# Nanobody substitutions against a Thermus SPOR domain-containing protein

Target, a SPOR domain-containing protein from unclassified Thermus: MNTVHEMGLRAHQAEAVRKRLKGMGYQVDVAQRRHSVEAWAIYDGRTVGYGSGRDALEALRSLAGDLGVEVQP

Starting nanobody (numbered sequentially, without an antibody scheme): QVQLVESGGSLVQPGGSLRLSCAASGRTSNLVRIGWFRQAPGKEREFVAAIIFFGRHKNYADSAKGRFTLSRDNTKNTVYLQMNSLKPDDTAVYYCAASVGPYGGDSEDDYDYWGQGTQVTVSS

This is the structural model for those sequences.
Amino acid sequence: MNTVHEMGLRAHQAEAVRKRLKGMGYQVDVAQRRHSVEAWAIYDGRTVGYGSGRDALEALRSLAGDLGVEVQP
Amino acid sequence: QVQLVESGGSLVQPGGSLRLSCAASGRTSNLVRIGWFRQAPGKEREFVAAIIFFGRHKNYADSAKGRFTLSRDNTKNTVYLQMNSLKPDDTAVYYCAASVGPYGGDSEDDYDYWGQGTQVTVSS
Repeated sequence: MNTVHEMGLRAHQAEAVRKRLKGMGYQVDVAQRRHSVEAWAIYDGRTVGYGSGRDALEALRSLAGDLGVEVQP
Repeated sequence: QVQLVESGGSLVQPGGSLRLSCAASGRTSNLVRIGWFRQAPGKEREFVAAIIFFGRHKNYADSAKGRFTLSRDNTKNTVYLQMNSLKPDDTAVYYCAASVGPYGGDSEDDYDYWGQGTQVTVSS
């Protein structure tokens, strides 16, 4: 796959993870840091989960793992 | 609006163990993270470990991995740092800190409230 196509697939996969967590009642935030992407989950006004990675997909998969939520590889 | 009190610092021999406590009080519902930092004489304060206050995520400095373990007692709003296989290089004042911001957690600038510190000395 070329780089543009791969980036599109990863963005789609990241949105799928985010939607799955939102469907379970989490508010999910993602932020770009200098050398990483961070994601965290809020439930009932409290931060309950954290994840990080080199891009949004990795950060969201890390967050899902922290919460014990299964997501597509 | 949040108060933190460390306890458990002591003199121990190399190879020994200690458990430090960080008791949080006040408006703790907004807390995101409790972290541990330490400062040895003549050195800058450095990150040791942190835990999401209402979650499971834990982060350890390389010097702590495998030897130190975080835990939490939710009924007491208290975070513990179990320190095993202590070395003279672990000698420091240990501080707990709390943040209301979600970011990072491995820099002292990420923390809003600080305890007074508890002295740990590892010496024969």

Every structure and effect described here is computed, not measured.

## Trial 1: Val32His, Arg33His and Gly55Arg

True or false: this variant is predicted to outperform the starting design.

Result: False, it underperforms badly. In the binder's CDR1, Val32 rests against target Thr47 and Arg33 grazes target Tyr50, while Gly55 in CDR2 skims target Thr47 and Val48. The variant has no reliable placement, and no single substitution can be blamed. The starting sequence remains the working design.

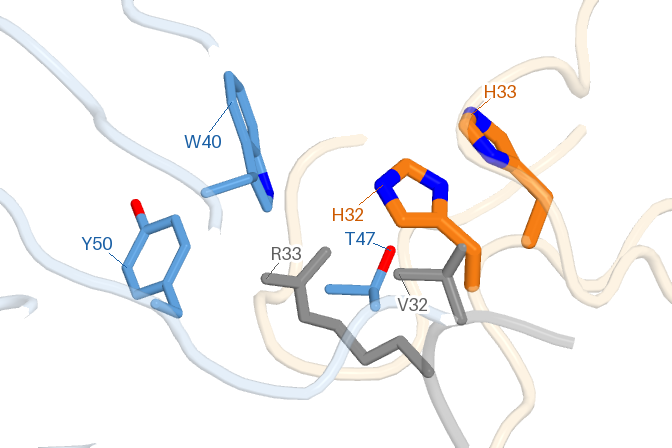
Val32His and Arg33His near target Trp40, Thr47 and Tyr50, with old side chains gray, new ones orange and target residues blue. Throughout, dashed lines are the polar contacts of just the one model drawn; only those that persist from model to model count as bonds in the text.

## Trial 2: Arg56Lys

Does this substitution make the binder less sticky in the model?

Result: No, it is about equally sticky. In CDR2, Arg56 hydrogen-bonds to the backbone of target Asp66, in a helix. Lysine keeps the positive charge but only brushes target Val48 and Asp66, suggesting that the hydrogen bond is dispensable. The working design keeps arginine.

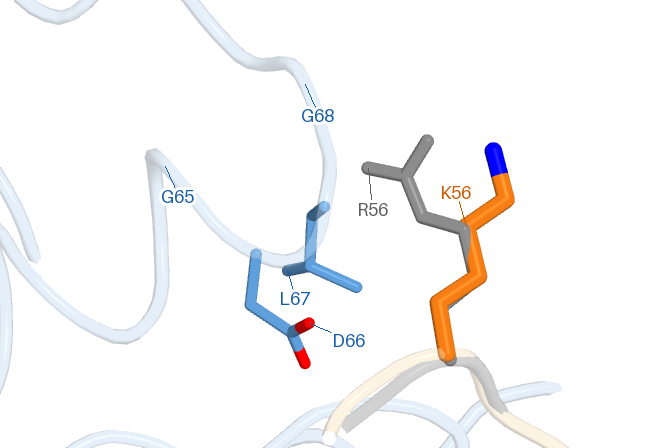
Arg56Lys beside target Gly65, Asp66, Leu67 and Gly68.

## Trial 3: Ile52Asp, Arg56Lys and Tyr103His

Is this variant a predicted downgrade from the working design?

Result: Yes, a large one, and it is discarded. Ile52 in CDR2 lies against target Tyr50, and Tyr103 in CDR3 against target Arg33 and Trp40. The variant cannot be docked with confidence. Since Arg56Lys alone is neutral, suspicion falls on the other two substitutions. Putting a charged aspartate against an aromatic ring could be costly.

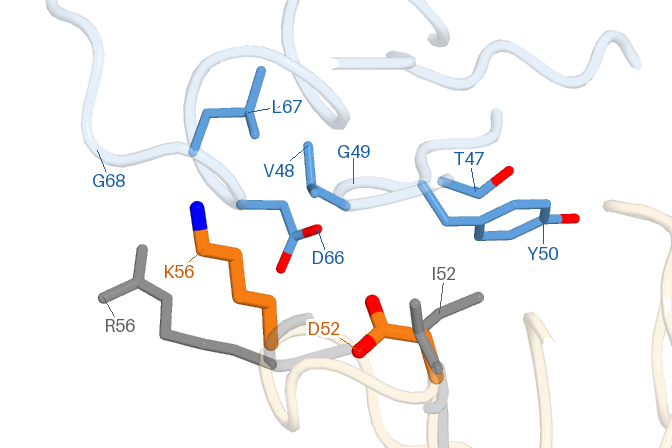
Arg56Lys and Ile52Asp laid onto the earlier pose, near target Val48, Tyr50 and Asp66.

## Trial 4: Phe54Asn, Pro102Arg and Gly104Tyr

Is predicted binding increased, decreased or unchanged?

Result: Sharply decreased. Phe54 in CDR2 leans on target Arg46. In CDR3, Pro102 meets target Trp40, and the backbone of Gly104 hydrogen-bonds to target Glu38. With all three replaced, no dependable complex emerges, so their effects cannot be separated. The working design stands.

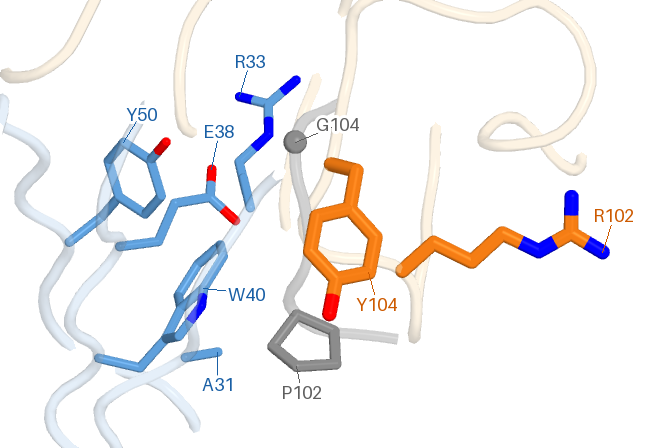
Gly104Tyr and Pro102Arg near target Arg33, Glu38, Trp40 and Tyr50.

## Trial 5: Ile52Leu

True or false: this variant is expected to outperform the working design.

Result: True, it does. The main contact of binder position 52 shifts from target Tyr50 to Gly49 on the same strand. Binder His57 also gains target Asp66, and binder Tyr103 gains target Glu38. Leucine is similarly hydrophobic but branches farther from the backbone, which may fit better over the flat spot at a glycine. Leu52 enters the working design.

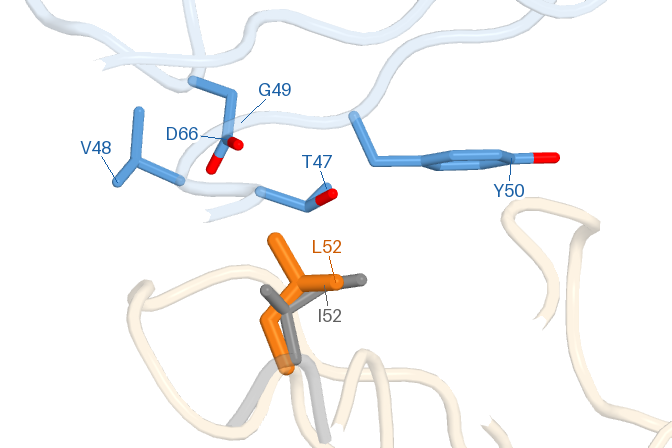
Ile52Leu near target Val48, Gly49, Tyr50 and Asp66.

## Trial 6: Tyr103Leu

Is the binder predicted to become less sticky?

Result: No, about equally sticky. Binder Tyr103 presses against target Arg33, Glu38 and Trp40, whereas leucine only grazes the first two. Binder His57 also loses target Asp66. These contacts apparently add little, so an aromatic ring seems optional here. Tyr103 stays.

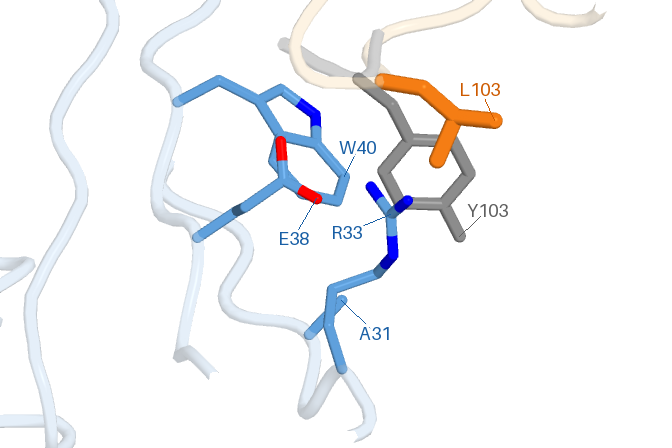
Tyr103Leu near target Arg33, Glu38 and Trp40.

## Trial 7: Gly55Arg

Should this variant be considered a downgrade in predicted binding?

Result: Yes, a severe one. Binder Gly55 only skims target Thr47 and Val48, yet arginine here leaves no credible binding arrangement. A long, charged side chain may have no room beside this strand. This substitution could by itself account for trial 1. Glycine is retained.

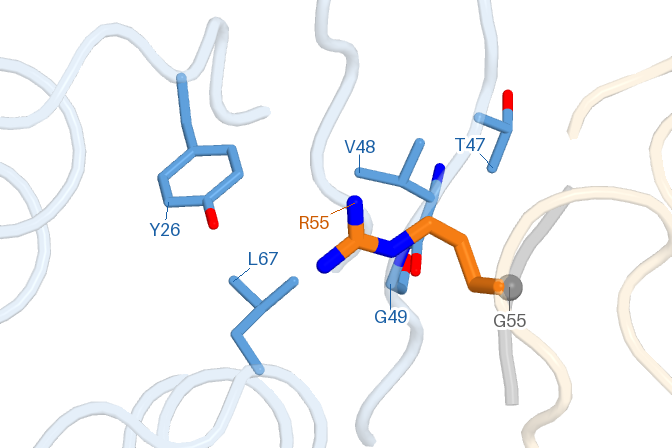
Gly55Arg laid onto the earlier pose, near target Tyr26, Thr47, Val48 and Leu67.

## Trial 8: Phe54Gln

Does computed binding increase, decrease or stay unchanged?

Result: It decreases. Glutamine still lies against target Arg46, and binder Leu52 gains target Val48, so lost contacts do not explain the drop. An aromatic face can stack against arginine's charged group, an interaction that glutamine probably replaces poorly. The working design keeps Phe54.

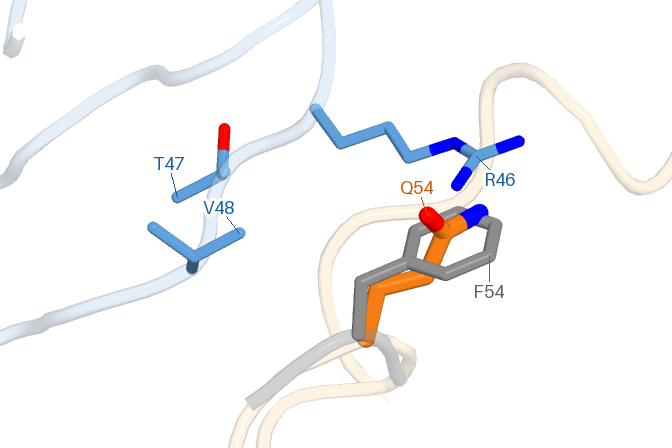
Phe54Gln beside target Arg46, Thr47 and Val48.

## Trial 9: His57Ile

True or false: this variant outperforms the working design in the prediction.

Result: False, it falls far behind. In CDR2, His57 sits against target Tyr50 and Asp66. With isoleucine, the binder's position becomes uncertain. A flat, polar ring may suit a site between an aromatic and an acidic residue better than a branched hydrocarbon does. His57 stays.

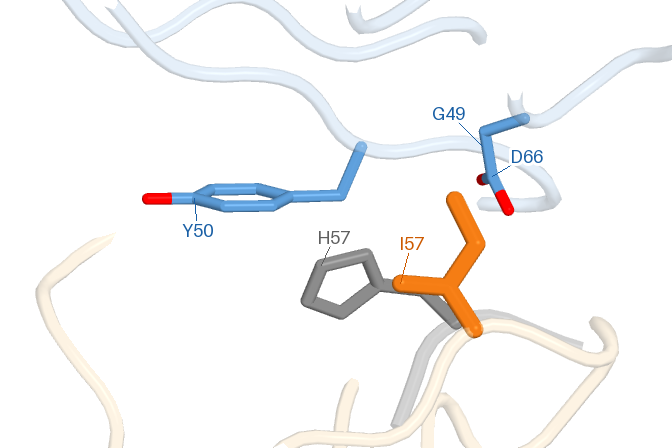
His57Ile laid onto the earlier pose, near target Gly49, Tyr50 and Asp66.

## Trial 10: Gly55Ala

Does the modelled binder become less sticky?

Result: Yes, much less. Alanine adds just a methyl group where binder Gly55 passes target Thr47 and Val48, but no trustworthy complex results. Arginine's charge and length therefore seem not to be the whole problem. The gap may be very tight, or CDR2 may need a backbone shape that favors glycine. The substitution is dropped.

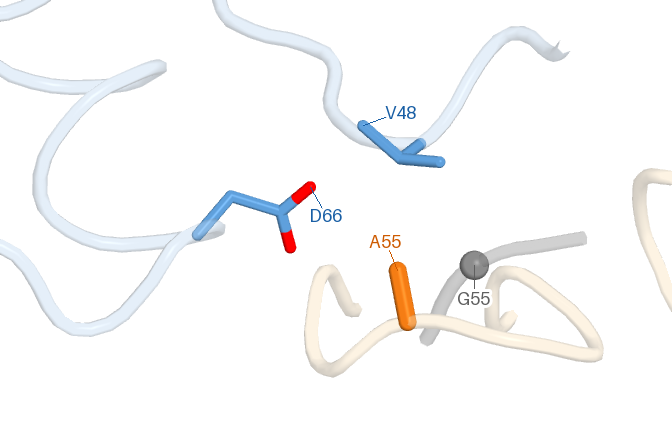
Gly55Ala near target Val48 and Asp66.

## Trial 11: Arg33Phe

Is this variant expected to be a downgrade?

Result: No, essentially a lateral move. Binder Arg33 hardly reaches target Tyr50, while phenylalanine settles against it. Binder Leu52 gains target Val48, and the binder's Gly104 backbone hydrogen-bonds to target Tyr50. However, binder His57 loses target Asp66, and binder Tyr103 loses target Glu38. Gains and losses may cancel, and the working design is unchanged.

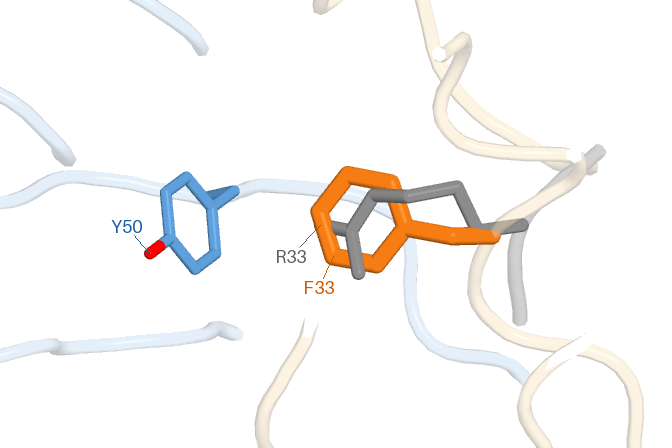
Arg33Phe beside target Tyr50.

## Trial 12: Pro102Arg

Is the predicted effect on binding an increase, a decrease or no change?

Result: An increase. Where binder Pro102 meets only target Trp40, arginine lies along Trp40, Ile42 and Thr47, forms a salt bridge with target Asp29, and makes a backbone hydrogen bond with target Arg33. Its long stem and charged tip seem well matched to hydrophobic strand residues with an acid nearby.

Binder Val32 also gains target Trp40, although binder His57 loosens from target Asp66 and binder Tyr103 from target Arg33 and Glu38. Arg102 joins the working design. Its presence in trial 4 shows how a combination can hide a useful substitution.

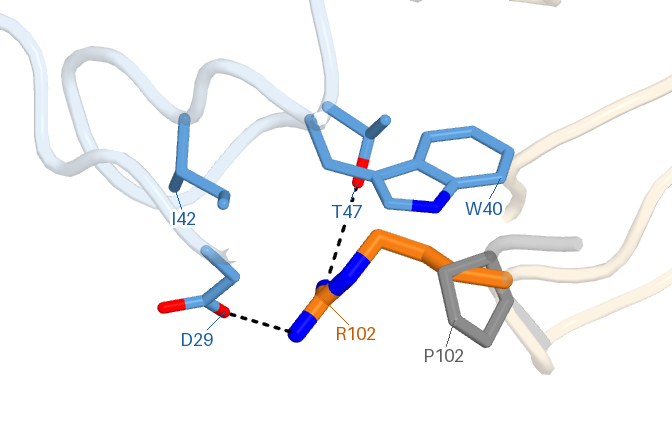
Pro102Arg among target Asp29, Trp40, Ile42 and Thr47.

## Trial 13: Gly55Phe

True or false: this variant is predicted to beat the working design.

Result: False, it does far worse. Replacing binder Gly55 beside target Thr47 and Val48 again leaves the complex poorly defined. Charged, small and aromatic replacements now share this outcome, which suggests that any side chain is unwelcome. Glycine stays.

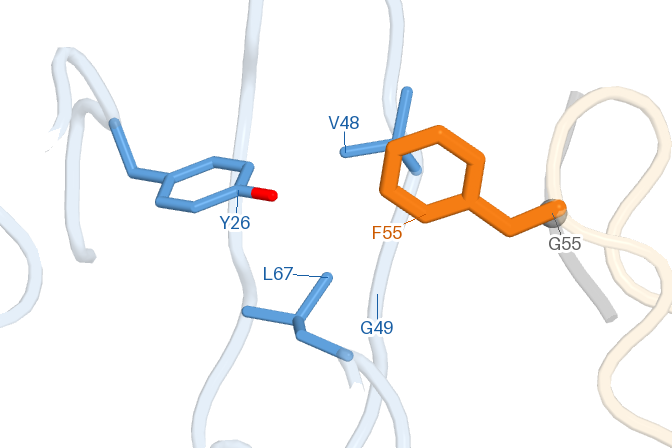
Gly55Phe laid onto the earlier pose, near target Tyr26, Val48, Gly49 and Leu67.

## Trial 14: Ser29Phe, Phe54Ala and Tyr103Leu

Is this variant expected to be less sticky?

Result: Yes, far less, and it is set aside. Ser29 in CDR1 brushes target Gly45 and Arg46, binder Phe54 rests on that same arginine, and binder Tyr103 now only grazes target Arg33, Glu38 and Trp40. The variant finds no convincing placement. Removing the Phe54 ring may contribute, but this trial cannot isolate it.

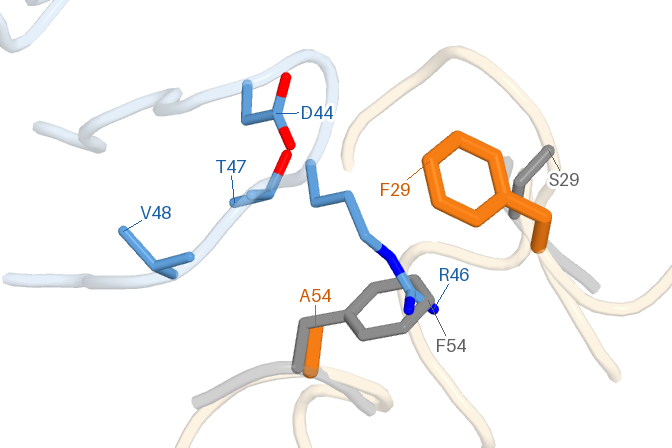
Phe54Ala and Ser29Phe near target Asp44, Arg46, Thr47 and Val48.

## Trial 15: Phe54Ala

Does the model rate this variant a downgrade?

Result: Yes, though a milder one than trial 14. Alanine still touches target Arg46, and binder Ser29 gains a backbone hydrogen bond with that residue. As with glutamine, keeping the contact is not enough, which points to the value of the ring itself. Phe54 is retained.

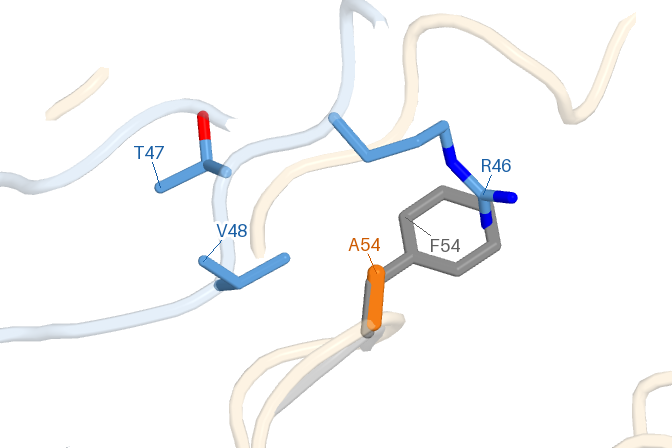
Phe54Ala beside target Arg46, Thr47 and Val48.

## Trial 16: Val32Gly, Arg33Leu and His57Leu

Is modelled binding increased, decreased or unchanged?

Result: Greatly decreased. Binder Val32 nestles against target Trp40 and Thr47, binder Arg33 grazes target Trp40 and Tyr50, and binder His57 leans on Tyr50. The variant cannot be placed reliably. Losing valine's bulk or histidine's ring could be responsible, the latter echoing His57Ile. None of the three is carried forward.

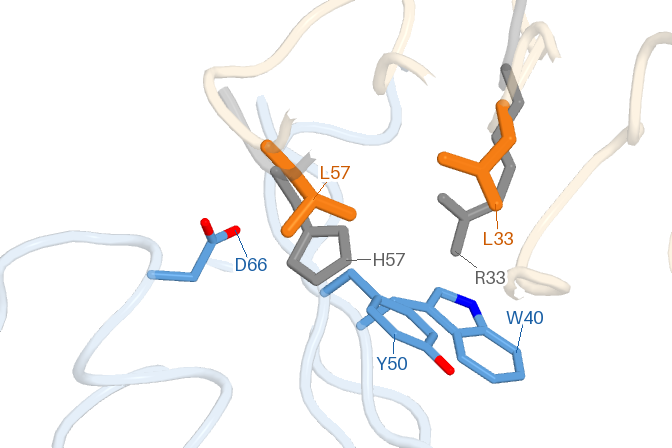
His57Leu and Arg33Leu near target Trp40, Tyr50 and Asp66.

## Trial 17: Ser29Phe, Gly101Arg and Gly104Trp

True or false: this variant outperforms the working design in computed binding.

Result: True, it does. Binder Phe29 lies firmly against target Gly45 and Arg46, which serine only brushed. Binder Gly104 had come to just graze target Glu38, whereas Trp104 makes a backbone hydrogen bond with it and settles against target Trp40 and Tyr50. Binder Tyr103 also regains target Arg33.

Position 101 in CDR3 has no consistent target contact before or after. The added aromatic surfaces plausibly explain the gain, but no substitution is tested alone. All three enter the working design.

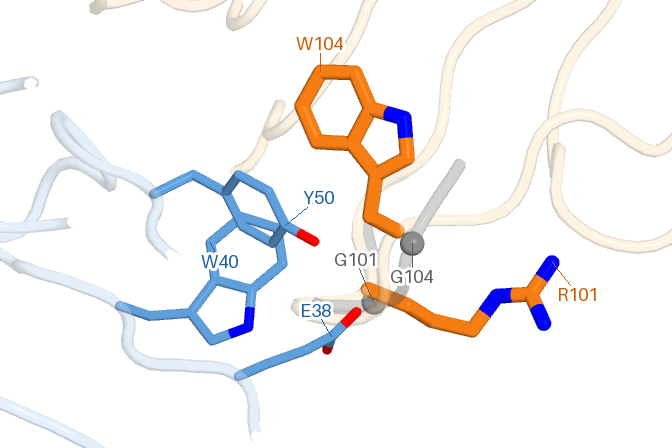
Gly104Trp and Gly101Arg, shown with target Glu38, Trp40 and Tyr50.

## Trial 18: Leu52Gln, His57Gly and Tyr103His

Does the prediction make this binder less sticky?

Result: Yes, much less. Binder Leu52 covers target Gly49 and Tyr50, binder His57 also meets Tyr50, and binder Tyr103 rests on target Arg33. No well-defined complex remains. Weakening both CDR2 contacts around Tyr50 is a plausible cause, though unproven. The working design stands.

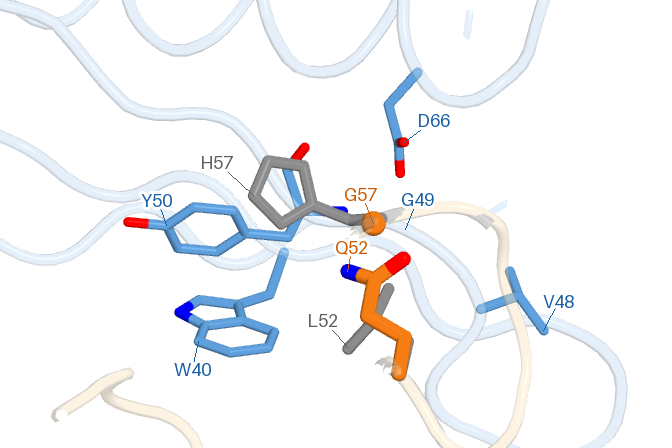
Leu52Gln and His57Gly laid onto the earlier pose, near target Gly49, Tyr50 and Asp66.

## The final design

The best design overall comes from trial 17 and carries Ser29Phe, Ile52Leu, Gly101Arg, Pro102Arg and Gly104Trp. It has a confidently modelled interface and is predicted to bind far better than the start.

Final sequence: QVQLVESGGSLVQPGGSLRLSCAASGRTFNLVRIGWFRQAPGKEREFVAAILFFGRHKNYADSAKGRFTLSRDNTKNTVYLQMNSLKPDDTAVYYCAASVRRYWGDSEDDYDYWGQGTQVTVSS

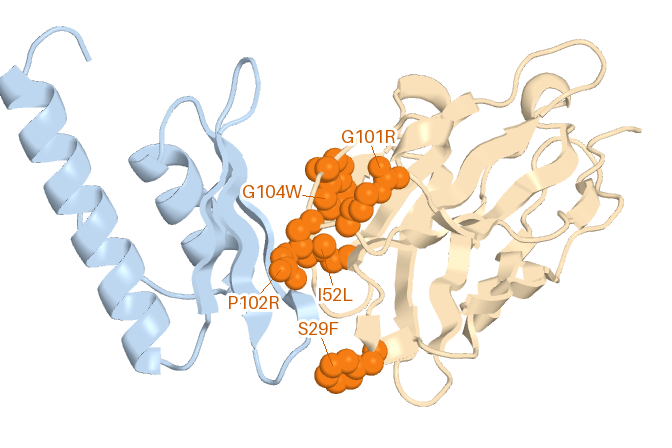
The whole final complex, with the target pale blue, the binder pale orange and side chains that differ from the start as orange spheres.

## What this target wants from a binder

The predictions favor covering the target's strands around Trp40 and from Arg46 to Tyr50. In CDR2, they favor hydrophobic Leu52 over target Gly49 and Tyr50, aromatic Phe54 against target Arg46, glycine at 55, and the His57 ring beside target Tyr50. In CDR3, they favor Arg102, which spans target Trp40, Ile42 and Thr47 and pairs with target Asp29.

Binder Val32 adds a compact hydrophobic contact with target Trp40 and Thr47. Aromatic Phe29 and Trp104 extend the binder's coverage, though they are supported only jointly with Arg101. Binder positions 33, 56 and 103 appear more forgiving, tolerating phenylalanine, lysine and leucine respectively.

The predictions argue against adding a side chain at binder position 55, removing the ring at 54, or placing isoleucine at 57. Polar or charged residues at 52 also look risky, although they appear only in combinations.